# Reading a nanobody interface with a SnoaL-like protein

The target was a SnoaL-like domain-containing protein, a member of a family of compact folds built from helices and a curved sheet. The binding site spanned its N-terminal segment, neighboring helices and loops, and a turn between two strands near the C-terminus.

Target sequence: MTRATQRDLVAEYFAGFRAGDHARILATLTDDVEWVIHGHRTTRGRAEFDGEIENPAFTGSPRLDVERVHEDGPVVVVTGEGRGVSVEHGPFRFAFNDLFTFRDGLIARVDSYVVPLGAAGS

Starting nanobody (VHH) sequence: QGQLVESGGGLVQPGGSLRLSCADAGDPFNLYSAAWYRQAPGKERELVARILPFDLTVYADFVKGRFTISRDNAKSTLYLQMNSLKPEDTAMYYCARMSGSEGSKAYWGQGTRVTVSA

Backbone model:
């Protein structure tokens, strides 16, 4: 089987984030992708997206546990929980919801909602 | 070097076929993040097809089953089989691969011209 489904691309996207593999993440995106990180910033294009993959306020790659995946037409919604390490505050947990909007078989827009849950060690 | 060299373009009648090739003249690279793009005169460059890890492929909506992306690992070559060609497929066709380095940089070939006309 050779043709990627929307769920296949979302799986590659998260695998890329878990591995810190920028090329793997960016290969799932359209050239003009928009990333709306609600409450934080919006990026346009793969270059700006790339700049947000790593955040100097945090160390290492995040641990991302996908819990639910829903698909409706060109949209895939993912919910889950993650863990990361803040340079300033140490380990922390968060809930996330990412809404992926597809165009031409690639991710054209990501709407991210990230809700802090407290210290990861708690 | 990582130089990408496209070939296989030409003049073809509507409904015809062409097979484009892209060879990496430099060190072997991972073709899993390689793609074909096209650009018609006066238009923006657009994705045609991309190959991802584990033999996953993605096609632009306008392709609709007419084109097939593939690779030959023994020859380090990327292919685009184009069938049922239409006048609107007339463009310069480029292969590209994405760098794995931080800050992601695409490497492009020089292109091969495809003209579809009666």
């Amino acid at each position: 089987m050779t043709r990627a489904t929307q769920r296949d691309l979302v799986a590659e996207y998260f695998a890329g984030f878990r591995a810190g593999d920028h090329a793997r993440i960016l290969a799932t995106l359209t050239d003009d992708v928009e990333w709306v990180i609600h409450g934080h910033r919006t990026t346009r294009g793969r270059a700006e997206f790339d700049g947000e993959i790593e955040n100097p306020a945090f160390t290492g790659s995040p641990r991302l546990d996908v819990e639910r995946v829903h698909e409706d037409g060109p949209v895939v919604v993912v919910t889950g929980e993650g863990r990361g390490v803040s340079v300033e505050h140490g380990p922390f947990r968060f809930a996330f919801n990412d809404l992926f909007t597809f165009r031409d078989g690639l991710i054209a827009r990501v709407d991210s909602y990230v809700v802090p849950l407290g210290a990861a060690g708690s | 070097q990582g130089q990408l060299v496209e070939s296989g373009g030409g003049l073809v009648q509507p409904g015809g076929s062409l097979r484009l090739s892209c060879a990496d003249a430099g060190d072997p690279f991972n073709l899993y993040s390689a793609a074909w793009y096209r650009q018609a005169p006066g238009k923006e460059r657009e994705l045609v097809a991309r190959i991802l890890p584990f033999d996953l492929t993605v096609y632009a909506d306008f392709v609709k089953g007419r084109f097939t992306i593939s690779r030959d690992n023994a020859k380090s070559t990327l292919y685009l089989q184009m069938n049922s060609l239409k006048p609107e497929d007339t463009a310069m066709y480029y292969c590209a691969r994405m760098s794995g380095s931080e800050g992601s940089k695409a490497y492009w070939g020089q292109g091969t011209r495809v003209t579809v006309s009666a």

Residues are numbered sequentially along each chain, without an antibody numbering scheme. All structures and binding outcomes here are predictions, with no experimental measurements behind them. Each trial introduced mutations into the best design so far, the incumbent, and was judged against it. The starting nanobody met the target mainly through two of its variable loops, CDR2 and CDR3, with some framework contacts.

## The CDR2 face

Trial 1 changed valine 58 to serine and was predicted to diminish binding greatly. In the incumbent, this CDR2 valine rested against target Leu9, Gly105 and Leu106, whereas the variant could not be placed reliably on the target. Serine is smaller and polar, so it probably covered the leucines poorly while bringing a hydroxyl into greasy surroundings.

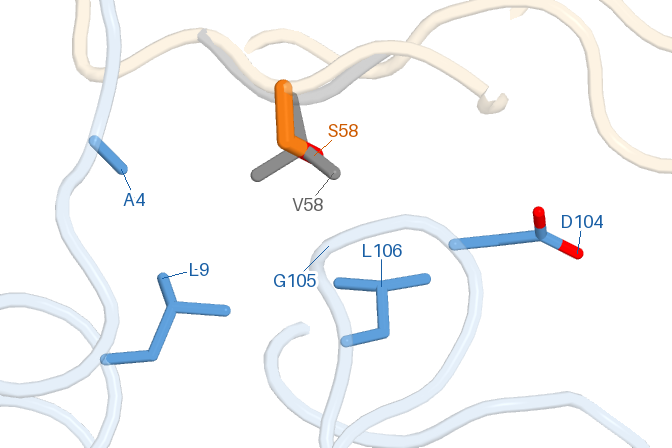
Valine 58 to serine, overlaid on the earlier design's pose, with the old side chain gray, the new one orange and target residues, including Leu9, Gly105 and Leu106, blue. These views use one predicted model apiece and draw its polar contacts as dashes; the text counts only contacts that most of the models share.

Trial 2 combined threonine 57 to arginine with valine 58 to phenylalanine, giving what was expected to be a much weaker binder. The backbone of binder Thr57 had hydrogen-bonded to the backbone of target Thr2 and Ala4, next to the valine's hydrophobic patch. No dependable complex emerged for the variant. Either larger side chain might have crowded this close approach, but their effects could not be separated.

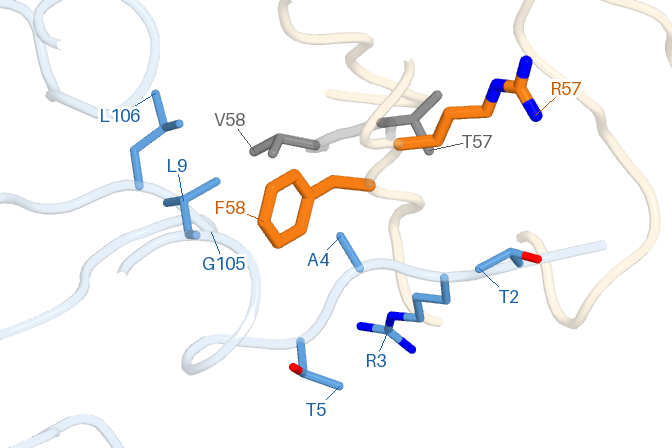
Threonine 57 to arginine and valine 58 to phenylalanine, near target Thr2, Ala4, Leu9 and Leu106.

In trial 3, leucine 56 to tyrosine reduced predicted binding. The CDR2 leucine had lain against target Ala4 and Asp8, where the N-terminal segment entered a helix. A rigid aromatic ring may have fitted that surface less well, although the variant's position was too uncertain to tell.

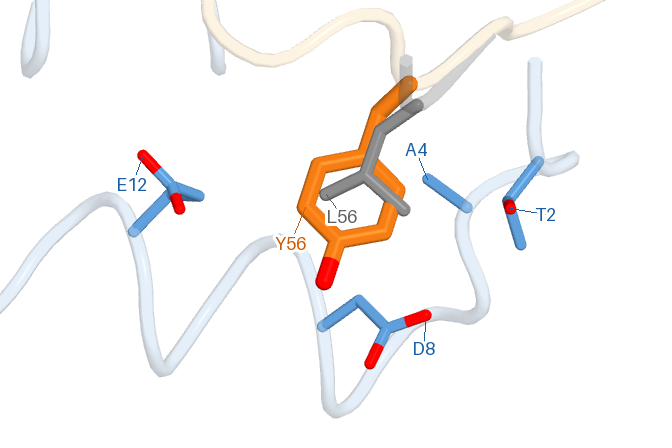
Leucine 56 to tyrosine, with target Thr2, Ala4, Asp8 and Glu12.

Trial 4, leucine 52 to phenylalanine, was predicted to diminish binding sharply. Binder Leu52, also in CDR2, had nestled against target Ala27 and Thr28, and no trustworthy contacts could be assigned to its replacement. Both side chains are hydrophobic, which suggested that size or shape was the difficulty.

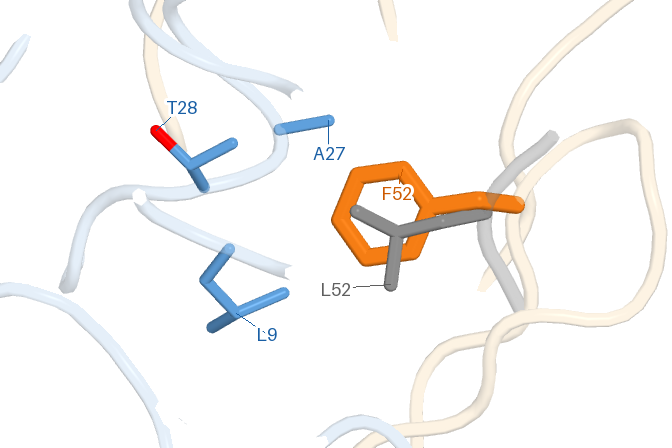
Leucine 52 to phenylalanine, superimposed on the earlier design's pose beside target Leu9, Ala27 and Thr28.

## CDR3 and the tip of CDR2

Trial 5 changed glycine 103 to lysine in CDR3, and predicted binding was greatly reduced. The glycine had only grazed target Asp50. Lysine could in principle pair with that carboxylate, yet the variant had no well-defined binding arrangement. Glycine permits backbone shapes that other residues resist, and the loop may have needed that freedom.

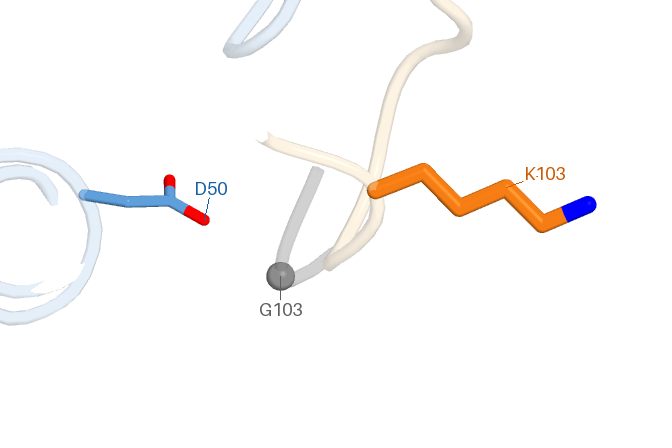
Glycine 103 to lysine, overlaid on the earlier design's pose near target Asp50.

Trial 6 paired proline 53 to threonine with glycine 103 to arginine, and the variant was expected to be a weaker binder. The CDR2 proline had made only glancing contact with target Glu12, as had the glycine with target Asp50, and the new complex was too uncertain to interpret. Both original residues influence backbone shape, so altered loop geometry was plausible, but neither mutation could be blamed alone. The starting design remained the incumbent.

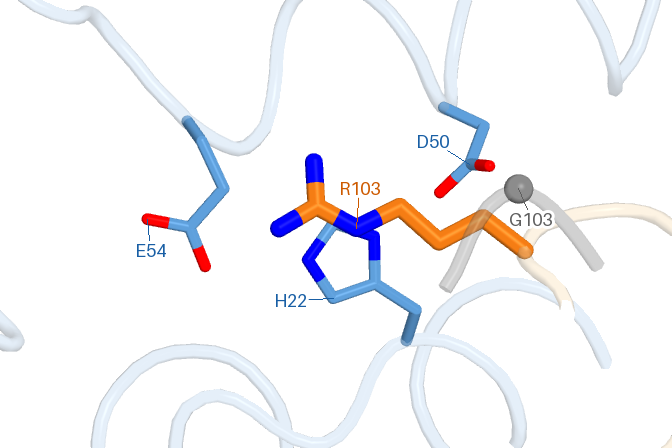
Glycine 103 to arginine, with target His22, Asp50 and Glu54.

Trial 7 combined aspartate 55 to serine with alanine 106 to tyrosine and was predicted to boost binding. In CDR2, Asp55 had merely brushed target Met1 and Thr2, while Ser55 lay against Met1 and formed a backbone hydrogen bond with Thr2. In CDR3, Ala106 had lacked any lasting contact, while Tyr106 hydrogen-bonded to target Asp31 and Arg46 and leaned on that arginine. Binder Phe54 also gained contact with target Arg24.

Tyrosine plausibly suited this charged patch because it offers both a broad ring and a hydroxyl, though this trial alone could not divide the credit. Both mutations were carried forward.

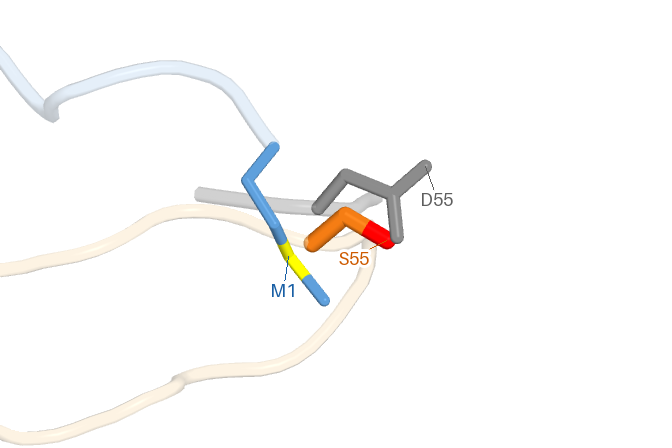
Aspartate 55 to serine, beside target Met1.

## CDR2 along the target's N-terminal segment

In trial 8, serine 55 to valine together with threonine 57 to alanine reduced predicted binding. Val55 kept the serine's contacts. Ala57 retained the backbone pairing with target Thr2 and Ala4, but lacked the threonine's contact with Met1 and its side-chain hydrogen bond to the Thr2 backbone. Binder Leu52 also lost touch with target Thr28, and binder Asp61 with target Asp104. The missing hydroxyl was a reasonable suspect, although neither mutation was tested alone.

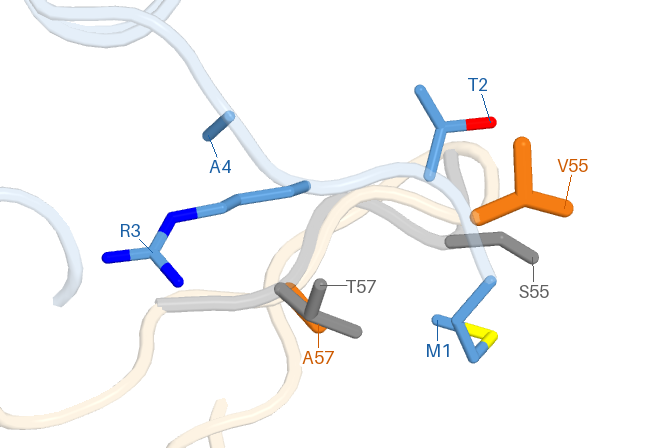
Serine 55 to valine and threonine 57 to alanine, along target Met1, Thr2, Arg3 and Ala4.

Trial 9 changed phenylalanine 54 to asparagine, and the result was expected to be a stronger binder. The ring had rested on target Arg24, whereas the asparagine hydrogen-bonded to target Glu12. A small amide may have suited these charged surroundings better than a large hydrophobic group, even though binder Leu52 lost its contact with target Thr28. This variant became the incumbent.

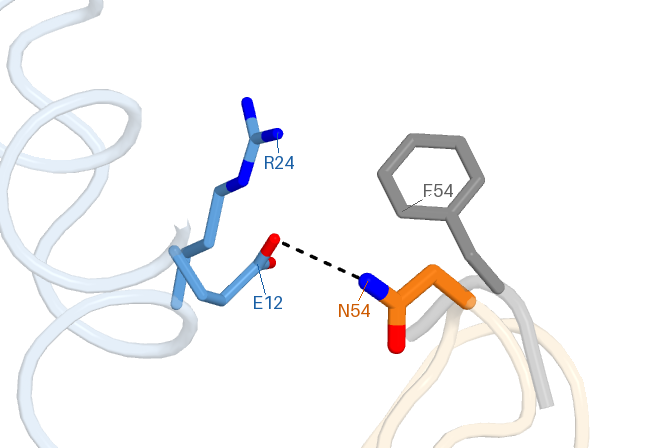
Phenylalanine 54 to asparagine, with target Glu12 and Arg24.

Trial 10, serine 55 to aspartate, left predicted binding essentially unchanged. The restored aspartate kept the contact with target Met1 and the backbone bond to Thr2, although binder Thr57 slipped away from Met1. A bond between backbones needs no particular side chain, which may explain the tolerance. The result also suggested that Tyr106 had supplied most of the gain in trial 7. The incumbent kept Ser55.

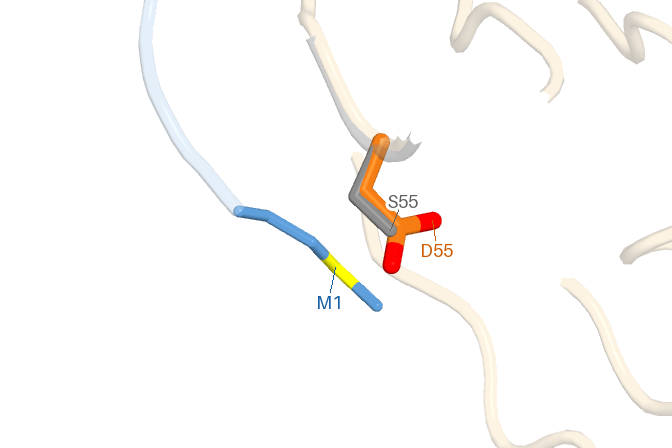
Serine 55 to aspartate, next to target Met1.

## The two ends of CDR2

Trial 11 changed valine 58 to asparagine and was predicted to diminish binding severely. The valine had still occupied the patch formed by target Leu9, Gly105 and Leu106, while the asparagine variant found no convincing placement. Asparagine is close to valine in size but polar, so this result, like that for serine, pointed to a need for hydrophobic contact.

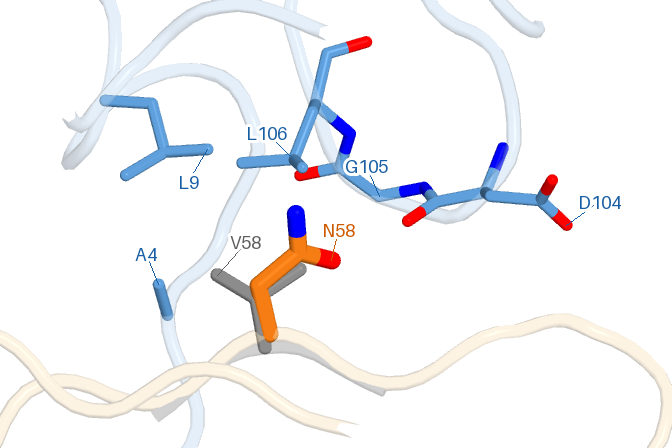
Valine 58 to asparagine, laid over the earlier design's pose near target Leu9, Gly105 and Leu106.

With tyrosine 59 to arginine, trial 12 produced what was expected to be a far weaker binder. The tyrosine had lain against target Arg3, and the variant's orientation was unresolved. An aromatic ring is a good partner for arginine, so replacing it with another positive charge may have exchanged favorable packing for repulsion.

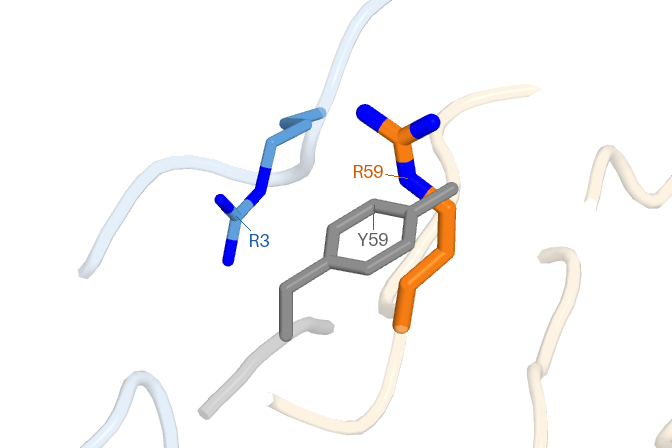
Tyrosine 59 to arginine, beside target Arg3.

In trial 13, arginine 50 to methionine greatly reduced predicted binding. Binder Arg50 had formed a salt bridge with target Asp31 and hydrogen bonds to the backbone of Ala27 and Leu29. Methionine is also long and flexible, but its side chain has neither charge nor hydrogen-bond donors. Losing that network probably explained why no reliable complex was obtained.

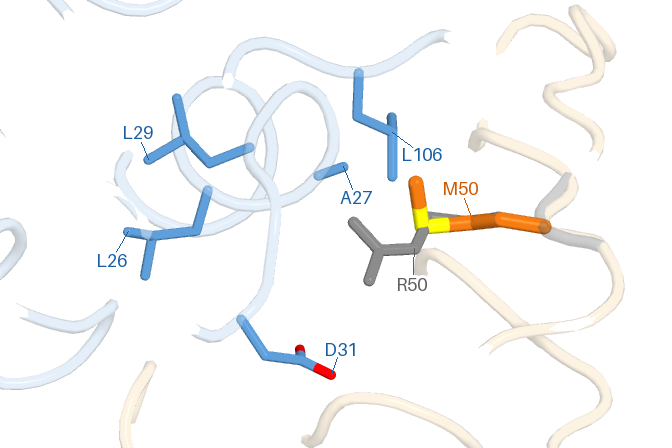
Arginine 50 to methionine, overlaid on the earlier design's pose with target Ala27, Leu29 and Asp31.

## Across the three binding loops

Trial 14 changed leucine 31 to arginine in the binder's CDR1, and predicted binding was improved. Neither residue made a persistent contact with the target, and elsewhere binder Thr57 lost its contact with target Met1. The contacts therefore did not explain the gain. The mutation was carried into the new incumbent.

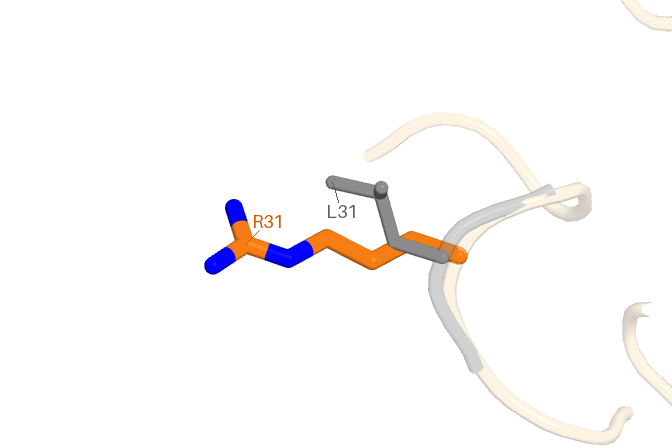
Leucine 31 to arginine, with no target residue near enough to be drawn.

Trial 15 joined leucine 56 to isoleucine with methionine 98 to valine, a pair predicted to diminish binding greatly. Leu56 in CDR2 had touched target Ala4, and Met98 in CDR3 had reached target Ala27 and Arg46. The variant's contacts could not be established. Both replacements stay hydrophobic but branch next to the backbone, and valine is shorter than methionine, so either might have disturbed the fit.

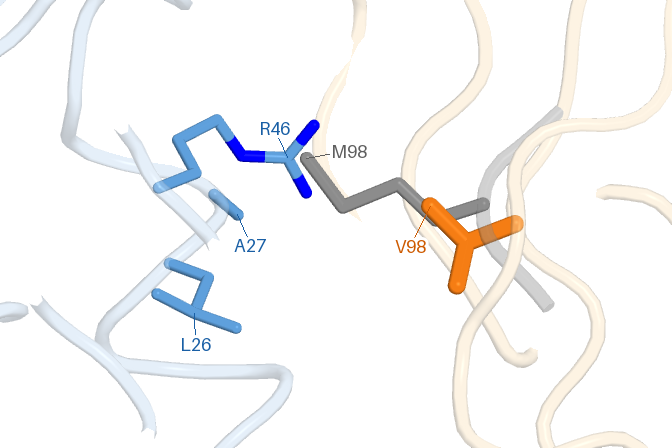
Methionine 98 to valine, superimposed on the earlier design's pose near target Leu26, Ala27 and Arg46.

Trial 16 repeated serine 55 to aspartate, now with binder Arg31 present, and predicted binding was again about the same. Both residues lay against target Met1 and paired with the backbone of Thr2, consistent with an interaction indifferent to this exchange of side chains. Ser55 stayed.

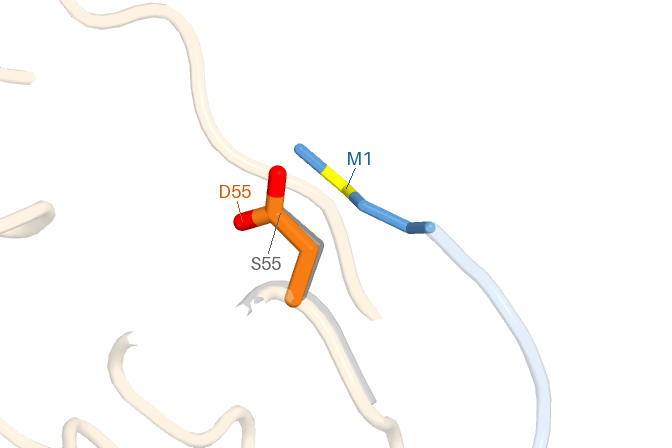
Serine 55 to aspartate, shown with target Met1.

## The whole interface

The best design was the incumbent from trial 14, which was expected to be a much stronger binder than the starting nanobody. It carried leucine 31 to arginine, phenylalanine 54 to asparagine, aspartate 55 to serine and alanine 106 to tyrosine.

Final sequence: QGQLVESGGGLVQPGGSLRLSCADAGDPFNRYSAAWYRQAPGKERELVARILPNSLTVYADFVKGRFTISRDNAKSTLYLQMNSLKPEDTAMYYCARMSGSEGSKYYWGQGTRVTVSA

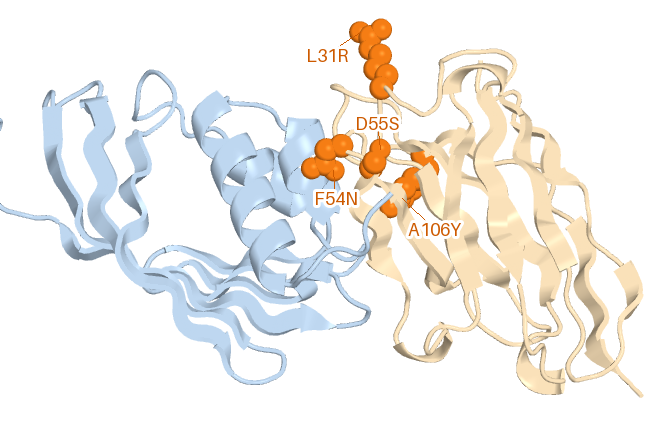
The final complex, with the target pale blue, the binder pale orange and the side chains that differ from the start as orange spheres.

The predictions favored a binder whose CDR2 ran along the target's N-terminal segment, pairing backbones through positions 55 and 57. Position 55 accepted serine or aspartate, while Thr57 added hydrogen bonding through its hydroxyl. Nearby, the preference was for closely fitting aliphatic side chains: Val58 on target Leu9, Gly105 and Leu106, Leu52 on target Ala27, and Leu56 on target Ala4.

Around the target's charged residues, the favored partners were binder Arg50 for Asp31, Asn54 for Glu12 and Tyr59 for Arg3. Binder Tyr106 linked target Asp31 and Arg46 and probably helped, alongside the contacts of framework Tyr37 with the former and CDR3 Met98 with the latter. Arginine was also favored at binder position 31, for reasons that remained unclear.

The changes to avoid in the binder, according to these predictions, were polar residues at 58, aromatic rings at 52 or 56, arginine at 59, loss of Arg50, and a long basic side chain in place of Gly103. Pro53, Thr57 and Met98 were replaced only in paired mutations, all of which reduced predicted binding, so keeping them was the cautious choice.